# Tuning a nanobody interface against YqgF

The starting design was a 118-residue nanobody modelled against the pre-16S rRNA-processing nuclease YqgF from an Armatimonadota bacterium. Every structure here, like every gain, loss and tie, was computed rather than measured.

Target sequence: MKTPATALAIDPGNAKCGLAVVERDGKKVRLLHGEIVNTETLRQRLEELAQDFEFDQVILGNGTTFRAVHEIVLEALPGKAIIVVDERDTSILARERYWEYHPRRGWRRLLPSSLQVPPEPVDHYVALILAERALLPD

Starting nanobody: QVQLVESGGGLVQPGGSLRLSCVASGFTVSDYTMNWFRQAPGKEREFVAGVYSGSGRTYYADSVKGRFTVSRDDAKNTVYLQMNSLKPEDTGVYYCKRTGPFESETLWGQGTQVTVSS

Computed backbone of the complex, before any changes:
Amino acid sequence: MKTPATALAIDPGNAKCGLAVVERDGKKVRLLHGEIVNTETLRQRLEELAQDFEFDQVILGNGTTFRAVHEIVLEALPGKAIIVVDERDTSILARERYWEYHPRRGWRRLLPSSLQVPPEPVDHYVALILAERALLPD
Amino acid sequence: QVQLVESGGGLVQPGGSLRLSCVASGFTVSDYTMNWFRQAPGKEREFVAGVYSGSGRTYYADSVKGRFTVSRDDAKNTVYLQMNSLKPEDTGVYYCKRTGPFESETLWGQGTQVTVSS
Repeated sequence: MKTPATALAIDPGNAKCGLAVVERDGKKVRLLHGEIVNTETLRQRLEELAQDFEFDQVILGNGTTFRAVHEIVLEALPGKAIIVVDERDTSILARERYWEYHPRRGWRRLLPSSLQVPPEPVDHYVALILAERALLPD
Repeated sequence: QVQLVESGGGLVQPGGSLRLSCVASGFTVSDYTMNWFRQAPGKEREFVAGVYSGSGRTYYADSVKGRFTVSRDDAKNTVYLQMNSLKPEDTGVYYCKRTGPFESETLWGQGTQVTVSS
């Protein structure tokens, strides 16, 4: 999928899923919306997001809960293309992305970002990384 | 401080036109995806139209394509919904919604009533 596109990326998980609605803008992927959702409510949340955003494809990580989440996506978003993407090393990259969207302030700016663990879960930034892997050239 | 105020609703005959405004305060509209939703009495709220942050691409529900146009005026920090060829089925309260990169940034306006009746 190399054309301009809006997509929903999903970091599947047993208890929680990370979601990222993105738009590819040239060689960059822009985060339109990110959230973390309980897997038990994923179907409903996907249906709601499809009301807020027009996306033609779903990018799904190949992690441990892939099969369960894949079935939910098929039910909630029929007719959307599903692109499966490798999740290796995404946790490290997601930490770096968190700080890009949540610039450090005060004393935290005195230390490298690699020394600071984000104060909240980053599952939706994992989803953003998956989207970048799917939408950007190699 | 951060708020959305819709205006421009009213009573109009079928086939008529209205232009809704959503004036934003406390933030820059082009940084966010901005949507219009509507809710008819006894029905669930439904998506009408949207404009993406950054690119400014617009998108529409099938029921309004060709009749409604959403636009963003960055100088006035306002999102518009031009509604043409109105039908009784378009009757409802129209809400402006901001959606951002973070869940905490979702914001709804209070709505403006649109009534289409002969």

Numbering runs sequentially along each chain, without an antibody scheme.

The nanobody gathered around the target's Asp52–Phe53–Glu54 loop. Its Lys97 formed a salt bridge with the aspartate, while its Thr33, Tyr52, Tyr59 and Thr99 surrounded the phenylalanine. CDR2 also reached target Thr6 and Glu23, CDR3 followed the target strand from Leu31 to Glu35, and the binder's framework residues Phe37 and Phe47 rested on target Gln51.

## CDR2 and the base of CDR3

Round 1 tried Y52I in CDR2, which scored far below the starting design. The tyrosine had lain against target Thr6, Leu32 and Phe53 and hydrogen-bonded to the Glu54 backbone. The variant could not be placed reliably, plausibly because isoleucine offers neither a broad ring nor a hydroxyl.

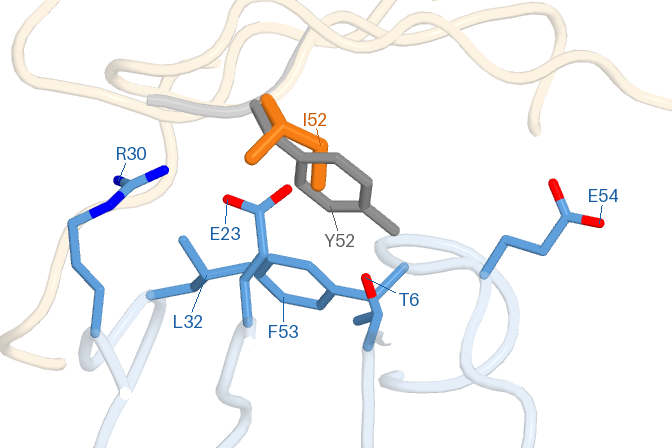
Y52I near target Thr6, Leu32, Phe53 and Glu54, with the old side chain gray, the new one orange and target residues blue. These views use one predicted model apiece and draw its polar contacts as dashes; the description keeps to bonds found in a majority of the models.

In round 2, K97N at the base of CDR3 brought a large predicted loss. No dependable binding mode emerged. Short, neutral asparagine cannot reproduce the lysine's salt bridge to target Asp52, suggesting that this charge pair anchored the complex.

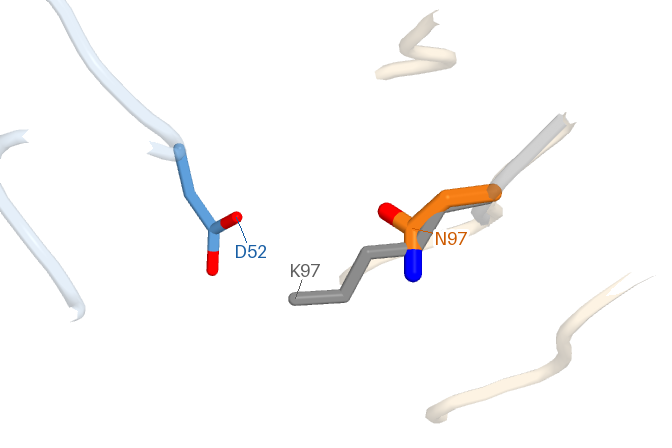
K97N beside target Asp52, overlaid on the earlier design's pose.

The CDR2 swap S55G, in round 3, left the ranking about level. The serine's hydrogen bond to target Glu23 disappeared, while the backbone of binder Ser53 gained one to target Arg30, perhaps in compensation. The starting sequence remained the working design.

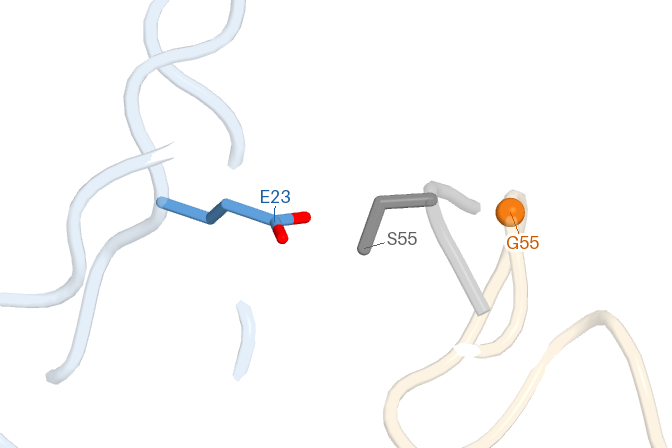
S55G beside target Glu23.

## CDR3 along the target's strand and loop

Round 4 introduced E103H and scored about the same as the working design. Histidine removed a negative charge close to target Glu35, kept contact with that residue, and added packing against His33 and a backbone hydrogen bond with Gly34. These contacts looked favorable and did not explain the tie. The swap was not kept.

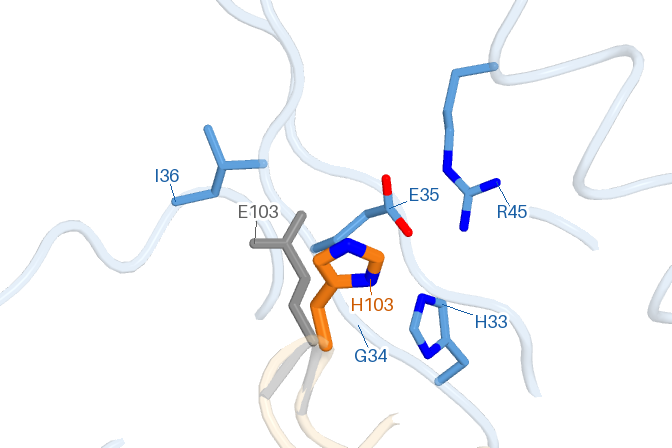
E103H near target His33, Gly34 and Glu35.

With G100N and E103Y together in round 5, the modelled interface deteriorated sharply. Binder Gly100 had hydrogen-bonded through its backbone to target His33, and Glu103 had touched target Glu35, but the variant had no trustworthy placement. A side chain at position 100 may have crowded the strand, although the tyrosine could also have been responsible.

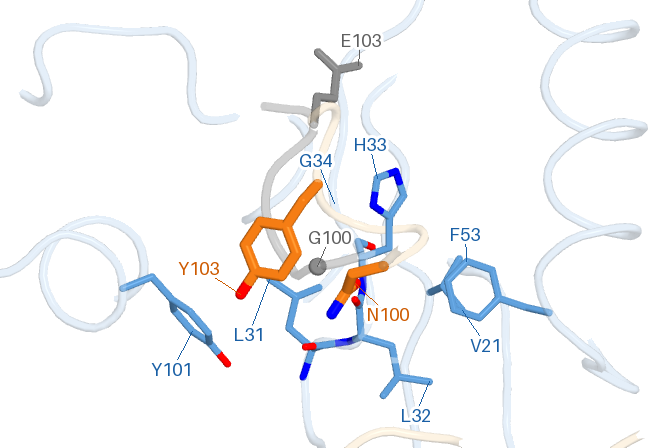
G100N and E103Y overlaid on the earlier design's pose, near target Leu32, His33, Gly34 and Phe53.

Round 6 paired P101V with E103S and ranked better. Valine preserved the proline's contact with target Leu31 and its backbone hydrogen bond with Gly34. Serine only grazed the strand and removed the like-charge pairing with target Glu35, while binder Phe37 lost contact with target Asp52. Charge relief alone had not helped in round 4, and neither swap could be credited separately. Both entered the working design.

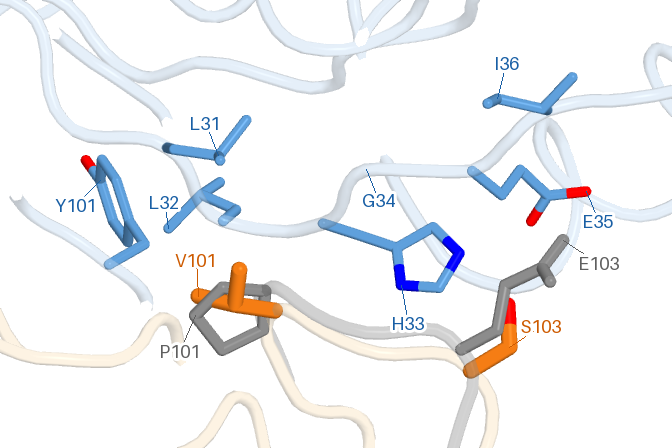
P101V and E103S along target Leu31 through Ile36.

V101H followed in round 7 and produced a steep predicted loss. Valine had fitted against target Leu31 while bonding to the Gly34 backbone, whereas the histidine variant found no convincing pose. Its larger, polar ring may have been hard to accommodate beside the strand.

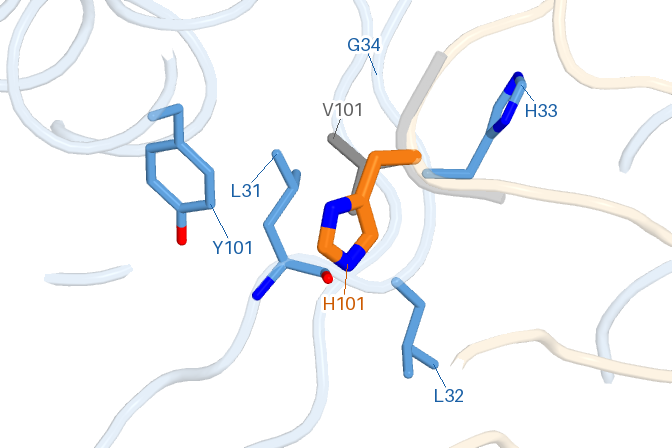
V101H near target Leu31, Gly34 and Tyr101.

Round 8 tested K97Q, which ranked far worse than the working design. Glutamine reaches farther than asparagine but is equally uncharged, and the binder's placement again became uncertain. A longer polar side chain apparently could not replace the salt bridge to target Asp52.

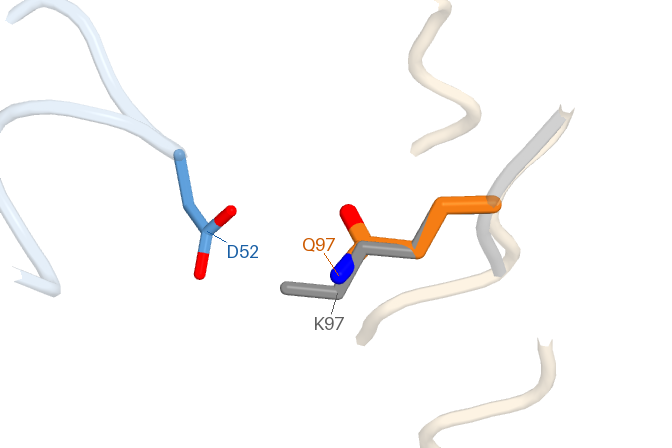
K97Q beside target Asp52, superimposed on the earlier design's pose.

In round 9, G100K scored far below the working design. No reliable complex remained to show whether the backbone bond to target His33 survived. This swap isolated position 100, suggesting that the loop needed glycine's small size or unusual backbone freedom.

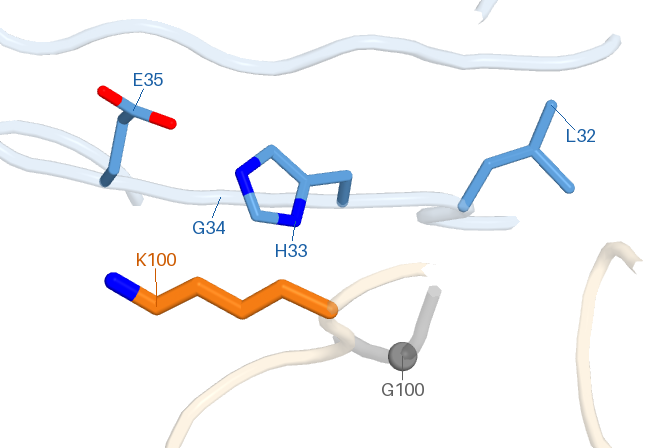
G100K laid onto the earlier design's pose, beside target Leu32 through Glu35.

The modelled interface deteriorated with F102Q in round 10. The binder's phenylalanine had leaned on target His102, whereas glutamine merely brushed that residue, His33 and Gly34. Lost aromatic packing was a likely cause.

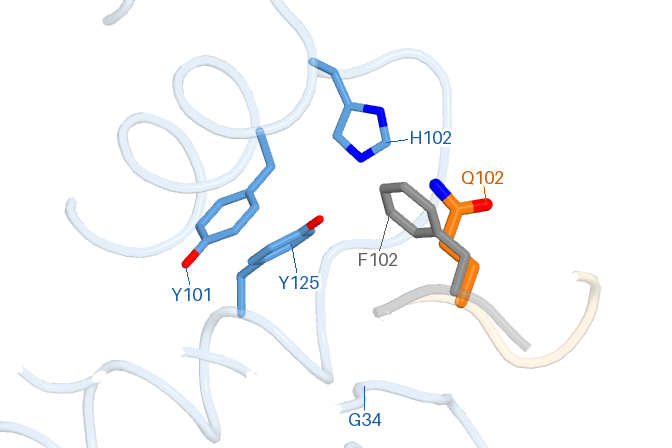
F102Q among target Gly34, Tyr101, His102 and Tyr125.

Round 11 made the swap K97I, and the predicted loss was large. Isoleucine offered target Asp52 hydrocarbon in place of a positive charge, and the variant lacked a credible binding mode, just as the neutral amides had.

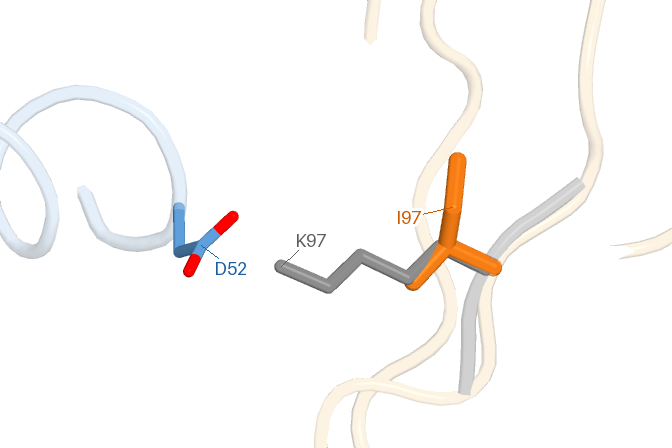
K97I next to target Asp52, overlaid on the earlier design's pose.

K97R, in round 12, ranked worse, though less drastically. Arginine kept the salt bridge to target Asp52, but binder Asn35 lost its hydrogen bond to that residue's backbone, and binder Thr33 lost contact with target Phe53. Charge seemed to preserve the pose, while the bulkier group disturbed its neighbors. Lysine stayed.

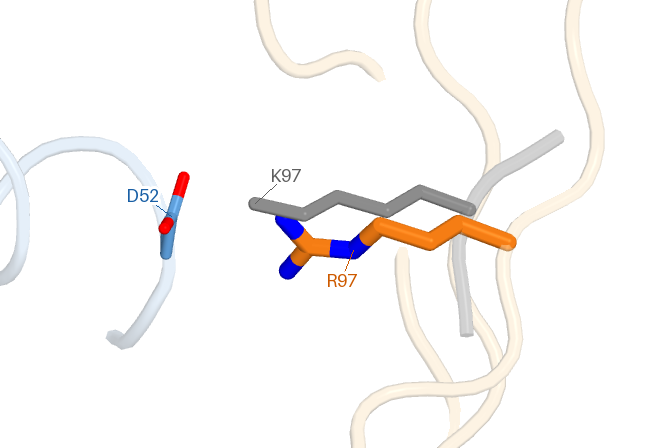
K97R beside target Asp52.

## Around target Phe53

Round 13 brought Y59H to CDR2, and the modelled interface improved. Tyrosine had hydrogen-bonded to the target's Asp52 backbone and pressed against Phe53 and Glu54, while histidine made only glancing contact with them. The thinner contacts did not explain the gain. His59 was carried forward.

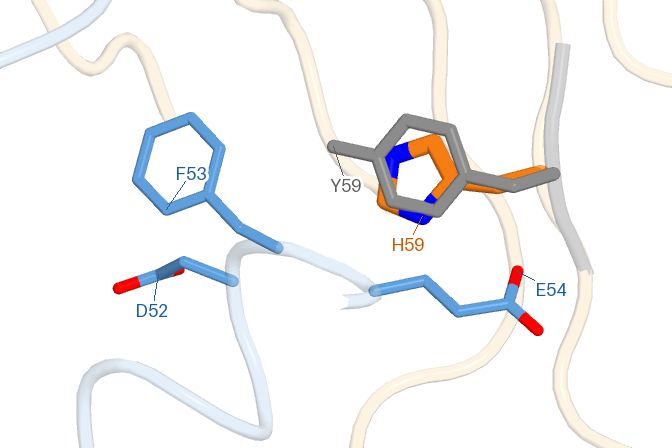
Y59H beside target Asp52, Phe53 and Glu54.

In round 14, the CDR3 swap T99L gave a predicted gain. Threonine had contacted target His33 and Phe53, whereas leucine lay against Asp52 and Phe53. Binder Phe102 also picked up target Leu31, Tyr101 and Tyr125, although binder Val101 left target Leu31 and binder Phe37 left target Gln51. The larger hydrophobic side chain may have reseated CDR3, so the benefit could have arisen partly at a distance. Leu99 joined the working design.

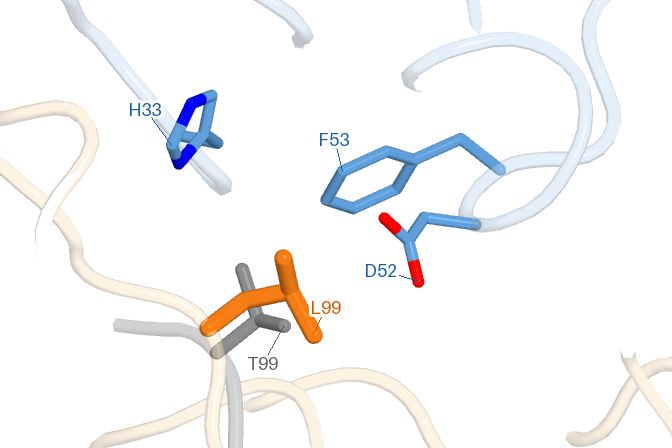
T99L near target His33, Asp52 and Phe53.

## CDR2 beside target Glu23

S55T made no appreciable difference to the ranking in round 15 and was set aside. Threonine retained a hydroxyl and the hydrogen bond to target Glu23, with no evident benefit from its extra methyl group.

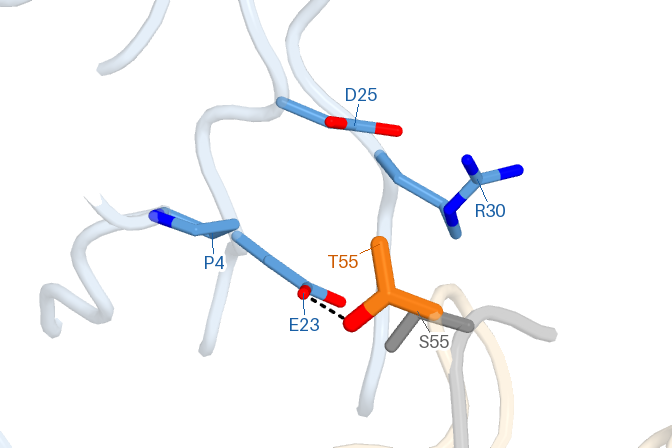
S55T near target Pro4, Glu23, Asp25 and Arg30.

Round 16 tried R57V, which scored roughly level with the working design. A salt bridge to target Glu23 and a hydrogen bond to Thr6 gave way to packing against target Pro4. Either the new contact compensated or the polar ones had contributed little, so not every salt bridge appeared essential. Arginine was retained.

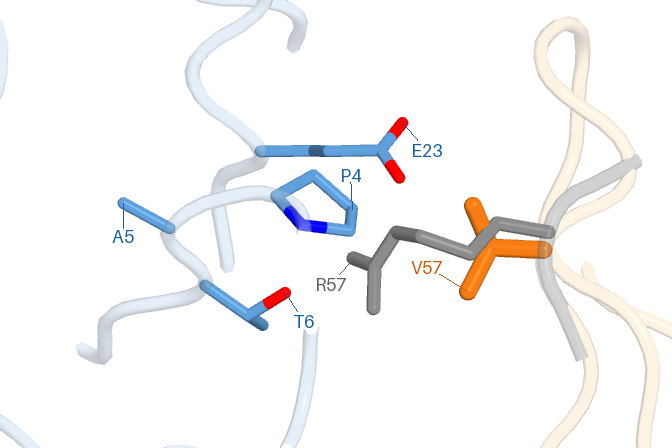
R57V among target Pro4, Ala5, Thr6 and Glu23.

## The CDR3 tip and the CDR2 flank

Combining V101S and F102H in round 17 led to a predicted loss. Serine kept the backbone bond to target Gly34 and touched Leu31. Histidine, however, gave up the phenylalanine's packing against target Leu31, Tyr101, His102 and Tyr125, only skimming His33, Gly34 and His124. Contacts also shifted around target Glu35, Gln51 and Asp52. Losing the phenylalanine was a plausible cause given round 10, but the swaps were not separated.

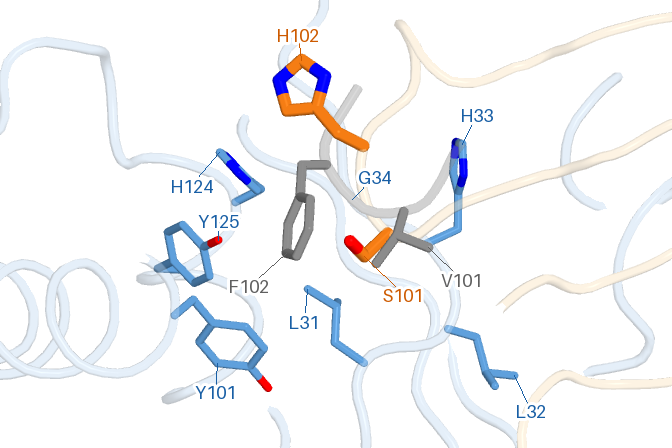
V101S and F102H near target Leu31, Gly34, Tyr101, His124 and Tyr125.

Round 18 applied the reversal H59Y, which ranked worse. Histidine had by then settled against target Glu54. Tyrosine restored broader packing and the bond to the target's Asp52 backbone, but binder Asn35 lost its hydrogen bond to that aspartate's side chain, and binder Phe37 lost contact with the residue. Tyrosine's own contacts may therefore have come at its neighbors' expense. Histidine stayed.

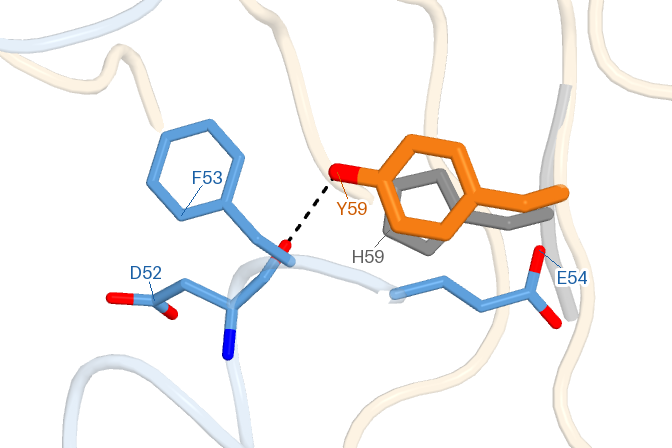
H59Y beside target Asp52, Phe53 and Glu54.

## The whole interface

The best design was the one from round 14, carrying Y59H, T99L, P101V and E103S. It ranked far better than the start, and its interface was predicted with confidence.

Final nanobody: QVQLVESGGGLVQPGGSLRLSCVASGFTVSDYTMNWFRQAPGKEREFVAGVYSGSGRTHYADSVKGRFTVSRDDAKNTVYLQMNSLKPEDTGVYYCKRLGVFSSETLWGQGTQVTVSS

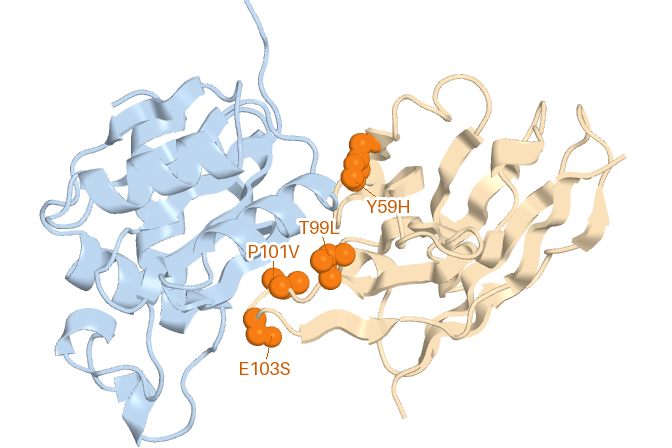
The final complex, with the target pale blue, the binder pale orange and side chains that differ from the start as orange spheres.

The predictions favored a binder anchored on the target's Asp52–Phe53–Glu54 loop. That meant lysine at binder position 97 for the salt bridge, tyrosine at 52 for packing and hydrogen bonding, hydrophobic leucine at 99, and histidine over tyrosine at 59. Along the target strand, they favored binder Gly100, Val101 and Ser103, all bonding through their backbones, with the latter two supported as a pair. They also favored binder Phe102, nestled against target Leu31, Tyr101, His102 and Tyr125.

Binder positions 55 and 57 tolerated the swaps tried. The changes to avoid, by these predictions, were above all a neutral residue at 97, isoleucine at 52, and a bulky side chain such as lysine at 100 or histidine at 101. Arginine at 97 and a polar replacement for binder Phe102 carried smaller but clear predicted costs.